# Tuning a minibinder against profilin

The target is profilin: MAGWNAYIDNLMADGTCQDAAIVGYKDSPSVWAAVPGKTFVNITPAEVDILVGKDRSSFFVNGLTLGGQKCSVIRDSLLQDGEFTMDLRTKSTGGAPTFNITVTMTAKTLVLLMEINVHLPKFDQDFFFSFLVKLGV

The starting minibinder: SEDEEEVIRALAKFAEEVEELARRGLDDEIQEAAERMTEIVRRKLGPDSPVAGRYIRGLWFYAIKFIR

This is the structural model for those sequences.
């Protein structure tokens, strides 16, 4: 998709994330842009369908995958008006580190961000929105 | 800081512009506004500043919410 790579670069601008993707979830789900050579670039339509599906409970028990990476669902407000976010954490075997993932839903897309390290604060789109509310916009 | 206050005021104008462009379905213009605002942030706060990075991520997150 023309132009969507600029969104990836700039969403990564604060140095807190190791992976990012913008994913179309309507009609024929697909990755519109992602960090190359990482995990999110391999997200499949079936994985997208689970994220935006009406069943909001099974993935808390079973987990889900993103680009084949197994994840636990920590909090789900993806379809919640006024929230539109979902928090995930990668599952680890063999003592490998885990990373937090934030999924945000927009009118056309899912925006996915994976943090560099579990000790960094999560990015939340509400941070920026709250910031503009303080400005009186 | 004075530069940060200027960026915040410019971001308020940017937010209004994005919302108007979104009402008109002008997605390419939204991206162009985000690029212009990014350059302002980099100029005022330093291109490699962590503070600049926070504002840049935030303004692009705001823009993408309005793409139709």
């Amino acid at each position: 998709m023309a132009g969507w790579n600029a969104y990836i670069d700039n969403l990564m601008a604060d140095g807190t994330c190791q992976d990012a993707a913008i994913v179309g979830y309507k009609d024929s789900p697909s990755v519109w842009a992602a960090v190359p050579g990482k995990t999110f670039v391999n997200i499949t339509p079936a994985e997208v369908d689970i994220l935006v599906g009406k069943d909001r409970s099974s993935f808390f028990v079973n987990g889900l995958t993103l680009g084949g990476q197994k994840c636990s669902v920590i909090r789900d407000s993806l379809l919640q008006d006024g929230e539109f976010t979902m928090d995930l954490r990668t599952k680890s075997t063999g003592g490998a580190p885990t990373f937090n993932i934030t999924v945000t839903m927009t009118a056309k897309t899912l925006v996915l961000l994976m943090e560099i390290n579990v000790h960094l604060p999560k990015f939340d789109q509400d941070f920026f929105f709250s910031f503009l509310v303080k400005l009186g916009v | 800081s004075e530069d940060e206050e200027e960026v915040i005021r410019a971001l308020a104008k940017f937010a209004e512009e994005v919302e108007e462009l979104a009402r008109r379905g002008l997605d390419d213009e939204i991206q162009e506004a985000a690029e212009r605002m990014t350059e302002i942030v980099r100029r005022k706060l330093g291109p490699d500043s962590p503070v600049a990075g926070r504002y840049i991520r935030g303004l692009w997150f705001y823009a993408i919410k309005f793409i139709r």

Every structure and outcome described here comes from a model's prediction, not from an experiment.

## The Trp4 pocket and the polar rim

Round 1 tries I64L. All told, the variant is predicted to bind about as well as the starting design. Leucine at binder position 64, on helix 3, settles against the same target residues as isoleucine: Trp4, Tyr7, Ile22 and Val111. This hydrophobic pocket seems to accept either isomer, and Ile64 stays.

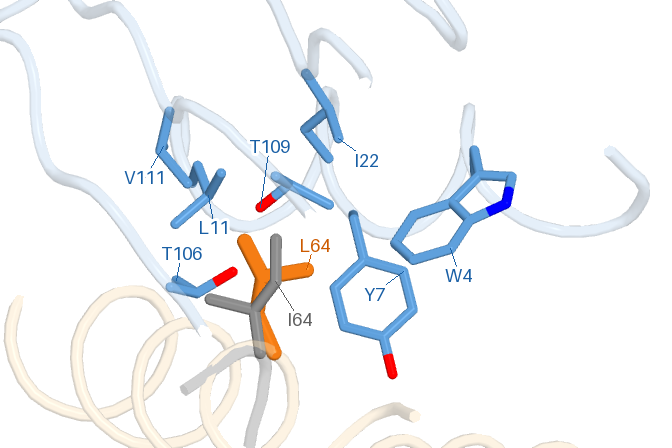
I64L, with the old side chain in gray, the new one in orange and target residues, including Trp4, Tyr7, Ile22 and Val111, in blue. Dashes in these pictures mark polar contacts in a single prediction; the text counts only contacts that most of the models share.

Here's what R42L does in round 2: it lowers predicted affinity. The binder's Arg42, on helix 2, only grazes the target's Asn10, and leucine makes no lasting contact. A greasy side chain may be unwelcome beside this polar rim, though the contacts explain little.

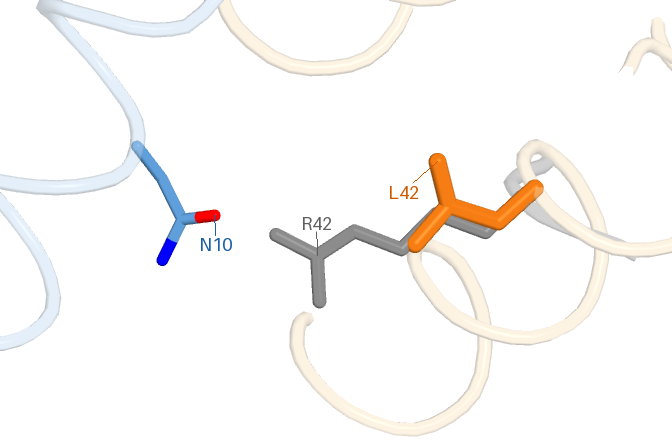
R42L beside the target's Asn10.

Round 3 brings R54S+K65A. Carrying both, the binder is expected to bind more weakly than the best design so far. On helix 3, Arg54 just brushes the target's Asp14, and Lys65 skims its Thr106, Gln125 and Phe129. Afterward, serine rests on the target's Phe123 and alanine on its Thr106 and Leu135. The binder's Arg57 also picks up contacts, including a salt bridge to the target's Asp124. These gains don't explain the setback. Losing two positive charges might, but neither mutation is tested alone.

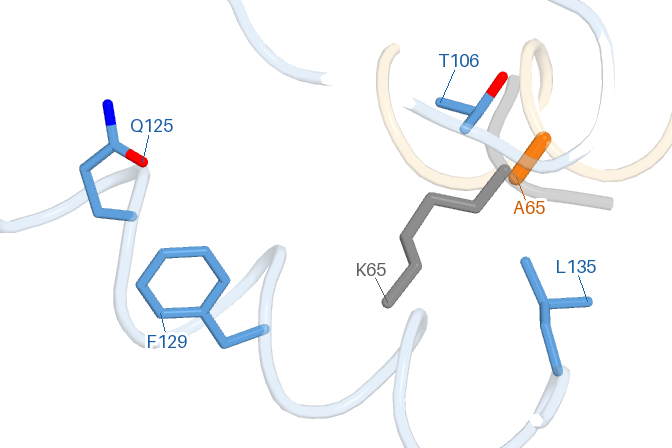
K65A with the target's Thr106, Gln125, Phe129 and Leu135.

## Around the target's Leu11 and Asp14

Round 4 tests F61L. Predicted binding after this mutation: sharply reduced. The binder's Phe61, on helix 3, spreads its ring across the target's Leu11, Thr104, Val111, Leu113 and Gln125, whereas leucine reaches only Leu11 and Val111. Its neighbors shift too: Trp60 loses the target's Ala6, and Ile64 trades the target's Trp4 and Ile22 for Thr106. The ring probably helps seat this whole stretch of helix.

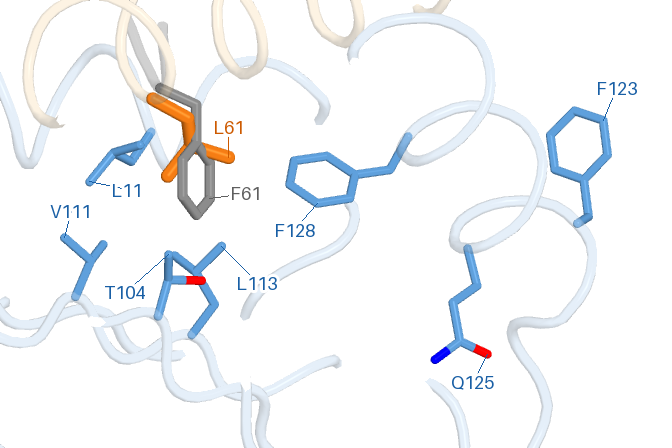
F61L among target residues including Leu11, Thr104, Val111 and Leu113.

In round 5, the binder bearing R57K is predicted to engage the target more tightly than the best design so far. Like arginine, lysine reaches from helix 3 to form a salt bridge with the target's Asp14 and a hydrogen bond with its Thr16, while lying against its Leu11 and Phe123. Lysine also packs against Asp14 itself, so the slimmer side chain may deliver the same charge with a snugger fit. R57K is carried forward.

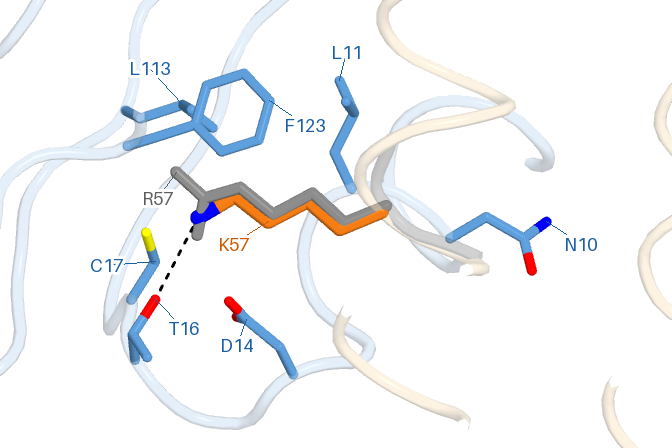
R57K with target residues including Leu11, Asp14, Thr16 and Phe123.

Round 6 combines L11Y+F61H. All told, this variant binds more weakly in the model. The binder's own Leu11, on helix 1, touches the target's Phe128, a contact that tyrosine gives up. His61 keeps the target's Leu11 and Thr104 and adds a hydrogen bond to the threonine, but lets go of Phe123 and Gln125. A smaller, more polar ring plausibly suits this patch less well, although either mutation could be responsible.

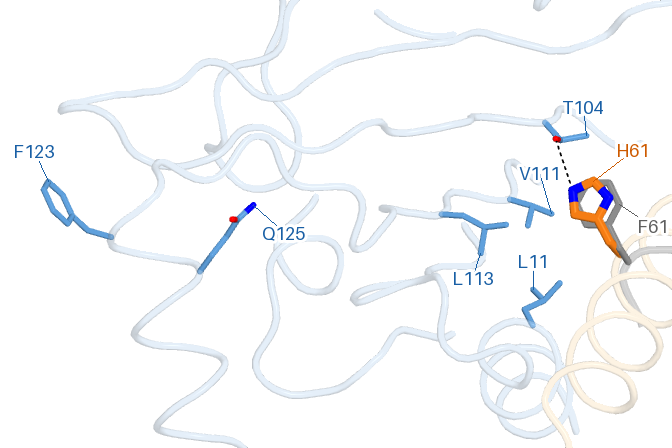
F61H with target residues including Leu11, Thr104, Phe123 and Gln125.

## The target's hydrophobic tail and the interface edges

Here's what A15M does in round 7: it leaves predicted affinity about the same. The binder's Ala15, on helix 1, has no stable partner on the target. Methionine reaches the target's Leu135, but the binder's Ile8 slips off the target's Phe131. The gain and loss may cancel, and Ala15 stays.

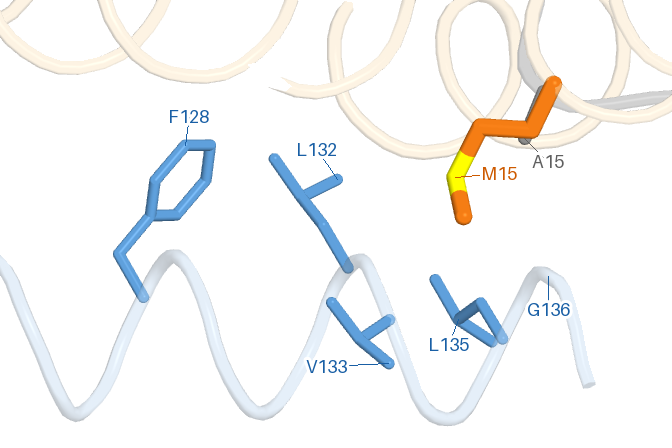
A15M near target residues including Phe128, Leu132 and Leu135.

Carrying R42N in round 8, the binder is essentially unchanged in computed binding. The faint touch on the target's Asn10 disappears, while the binder's Tyr55 picks up the target's Phe127. Since asparagine is tolerated where leucine is not, polarity may matter more here than charge. Arg42 remains.

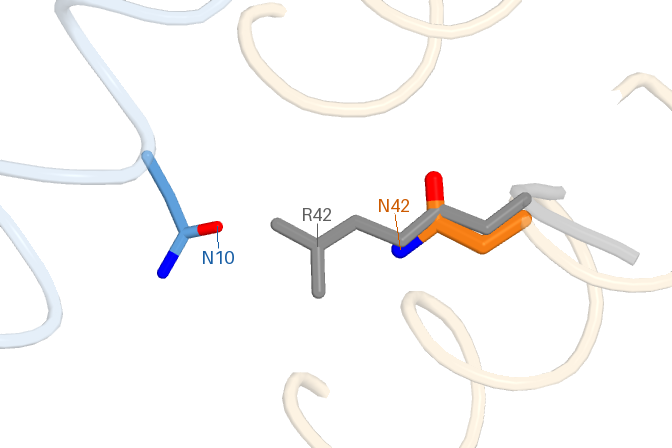
R42N beside the target's Asn10.

Round 9 pairs I8F+I64V. Predicted binding after these mutations: about the same. On helix 1, Phe8 meets the target's Phe131 and Leu135, just as isoleucine does. The shorter Val64 holds the target's Tyr7 and Val111 but falls short of Trp4 and Ile22. Both effects may be small, or one may offset the other. Neither mutation is kept.

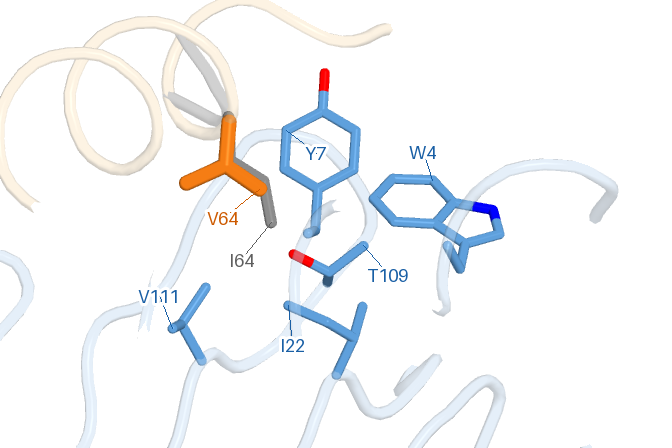
I64V with the target's Trp4, Tyr7, Ile22, Thr109 and Val111.

In round 10, the binder bearing R54E is expected to engage the target less tightly than the best design so far. Both side chains merely skim the target's Asp14 and Phe127, so the contacts offer no explanation. Charge is a likely cause, since glutamate would repel Asp14. That also fits round 3, where the same arginine is removed.

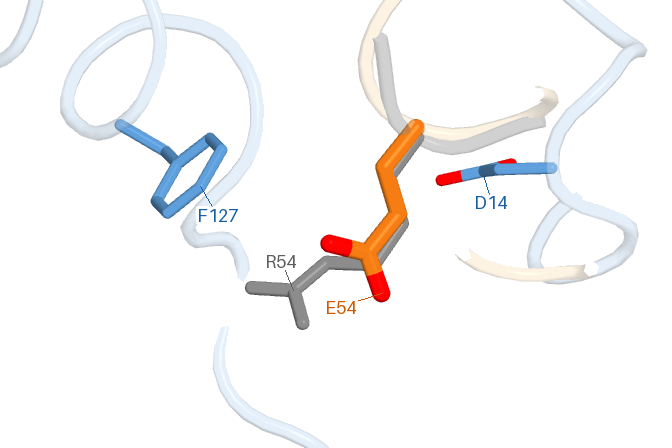
R54E near the target's Asp14 and Phe127.

## The surface around the target's Tyr7

Round 11 introduces Q31R+S49T+Y62F+I64L. All told, this variant is predicted to bind more strongly. On helix 2, the binder's Gln31 hydrogen-bonds to the backbone of the target's Gly3 and leans on its Tyr7. Arg31 drops that bond and lies against both residues. Binder position 49, in a loop, has no regular target contact before or after.

On helix 3, Phe62 keeps the target's Phe128 and exchanges Phe129 for Leu132, oily company for a ring that has shed its hydroxyl. Leu64 fills the same pocket as isoleucine. Elsewhere, the binder's Ile67 gains the target's Tyr7, and the binder's Arg68 loses a backbone hydrogen bond to the target's Lys108. I64L alone is neutral in round 1, and the others are never isolated, so no single mutation earns the credit. All four are carried forward.

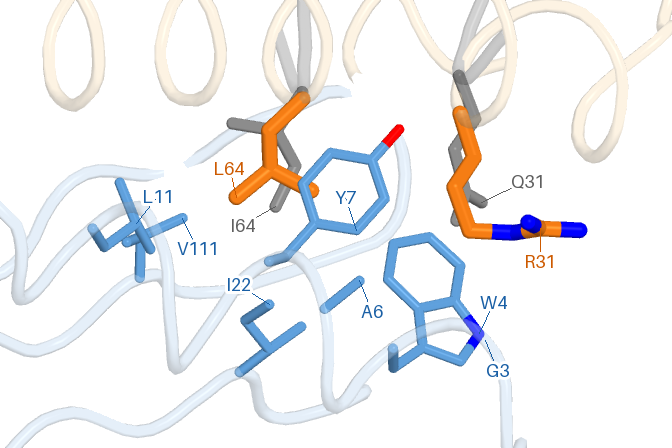
I64L and Q31R with target residues including Gly3, Trp4, Tyr7, Ile22 and Val111.

Here's what L11F+L64Y does in round 12: it greatly lowers predicted affinity. Beforehand, the binder's Leu11 rests on the target's Phe131, and Leu64 sits among the target's Trp4, Tyr7, Ile22 and Val111. Afterward, the binder cannot be placed reliably, leaving no new contacts to interpret. Tyrosine may overfill the pocket, but L11F could contribute.

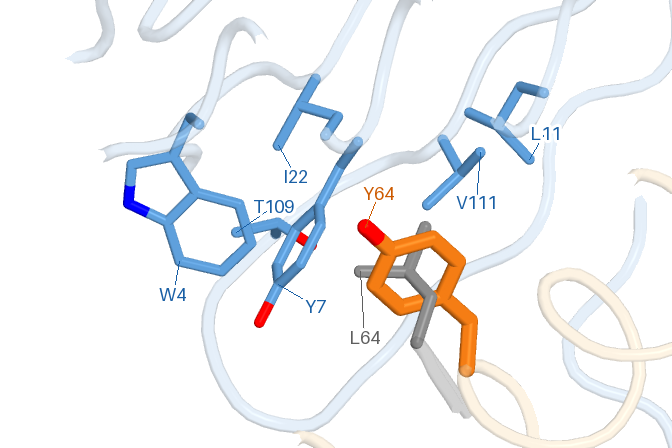
L64Y with target residues including Trp4, Tyr7, Ile22 and Val111.

Carrying M37L in round 13, the binder roughly matches the best design so far in modelled binding. Neither side chain at this helix 2 position holds on to the target, which may be why the hydrophobic swap matters little. Met37 stays.

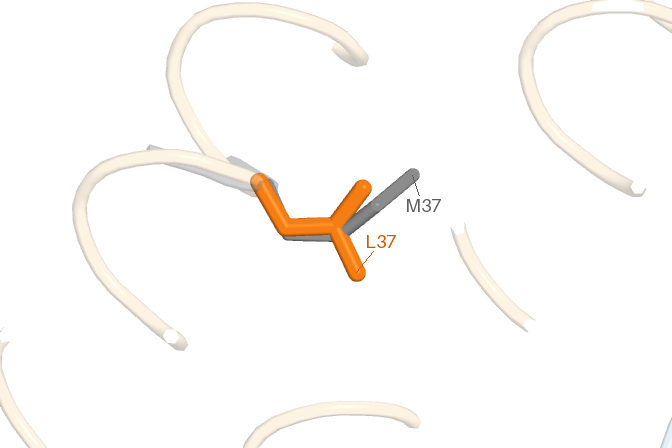
M37L, with no target residue close enough to draw.

Round 14 tries A63F+L64F. Predicted binding after this pair: greatly reduced. On helix 3, Ala63 only grazes the target's Tyr7, while Leu64 occupies the adjoining pocket. With both changed to phenylalanine, no trustworthy arrangement of the complex emerges. Together with round 12, this suggests that an aromatic ring is too bulky at position 64, though neither round isolates it.

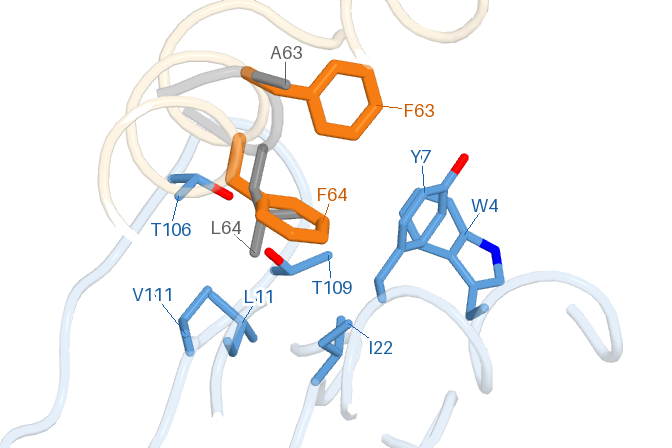
L64F and A63F with target residues including Trp4, Tyr7, Ile22 and Val111.

## A binder loop and the edge by the target's Ala13

In round 15, the binder bearing P47A is predicted to engage the target about as tightly as the best design so far. This loop position makes no consistent target contact with either residue, and proline's rigidity appears dispensable for binding. The mutation is not kept.

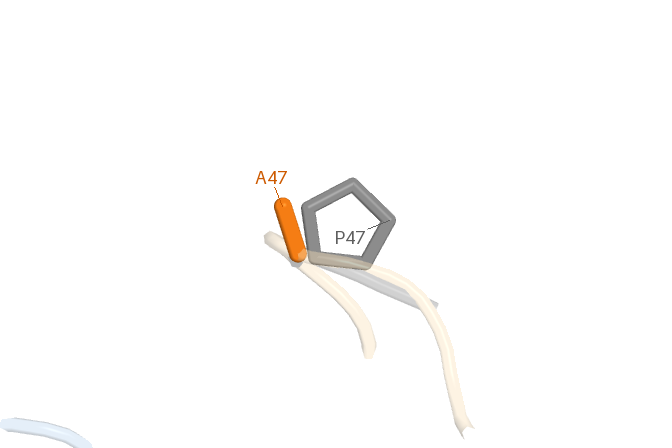
P47A, with no target residue near enough to show.

Round 16 tests I56L+F66E. All told, the variant binds more strongly in the model. On helix 3, Ile56 touches the target's Asn10 and Ala13, while Leu56 keeps only Ala13. Binder position 66 has no lasting target contact either way. The binder's Phe62 and Ile67 also release the target's Leu132 and Tyr7, respectively, so the contacts don't account for the gain. Glutamate might favor the helix or suit a solvent-facing spot, but its effect cannot be separated from that of I56L. Both mutations are kept.

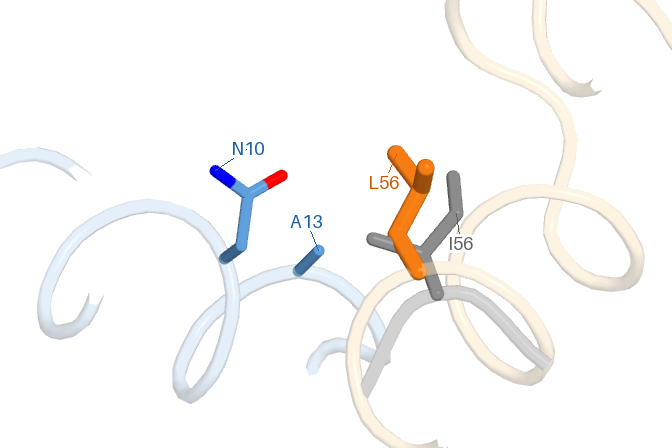
I56L beside the target's Asn10 and Ala13.

## The whole interface

The best design overall carries Q31R+S49T+I56L+R57K+Y62F+I64L+F66E and is predicted to bind far better than the start, with a confidently modelled interface.

Its sequence: SEDEEEVIRALAKFAEEVEELARRGLDDEIREAAERMTEIVRRKLGPDTPVAGRYLKGLWFFALKEIR

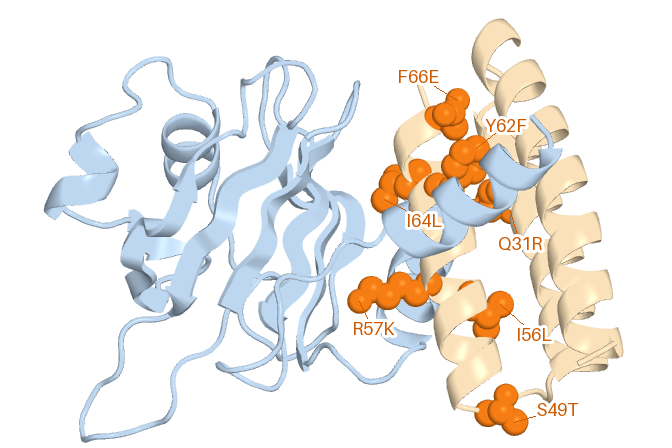
The final complex, with the target in pale blue, the binder in pale orange and side chains that differ from the start as orange spheres.

Against profilin, the predictions favor an interface carried by binder helix 3. They favor phenylalanine at 61 over the target's Leu11, Thr104 and Val111, and a medium aliphatic side chain, leucine or isoleucine, at 64 in the target's Trp4 pocket. At 57, they prefer lysine to arginine as the partner for the target's Asp14 and Thr16.

The binder's Trp60, never mutated, covers the target's Ala6, Tyr7 and Asn10 and hydrogen-bonds to that asparagine. Around this core, the binder's Arg31 lies on the target's Gly3 and Tyr7, and the binder's Leu56 on the target's Ala13. The target's Lys108 is held by three binder residues: Asp27 through a salt bridge, Ile67 through packing, and Arg68 through a backbone hydrogen bond that reappears in the final model.

The predictions argue against a smaller side chain at binder position 61, a negative charge at 54, a greasy residue at 42 and, less certainly, an aromatic ring at 64. Extra contacts alone are a poor guide to predicted affinity, so weigh the size and charge of each side chain against its site.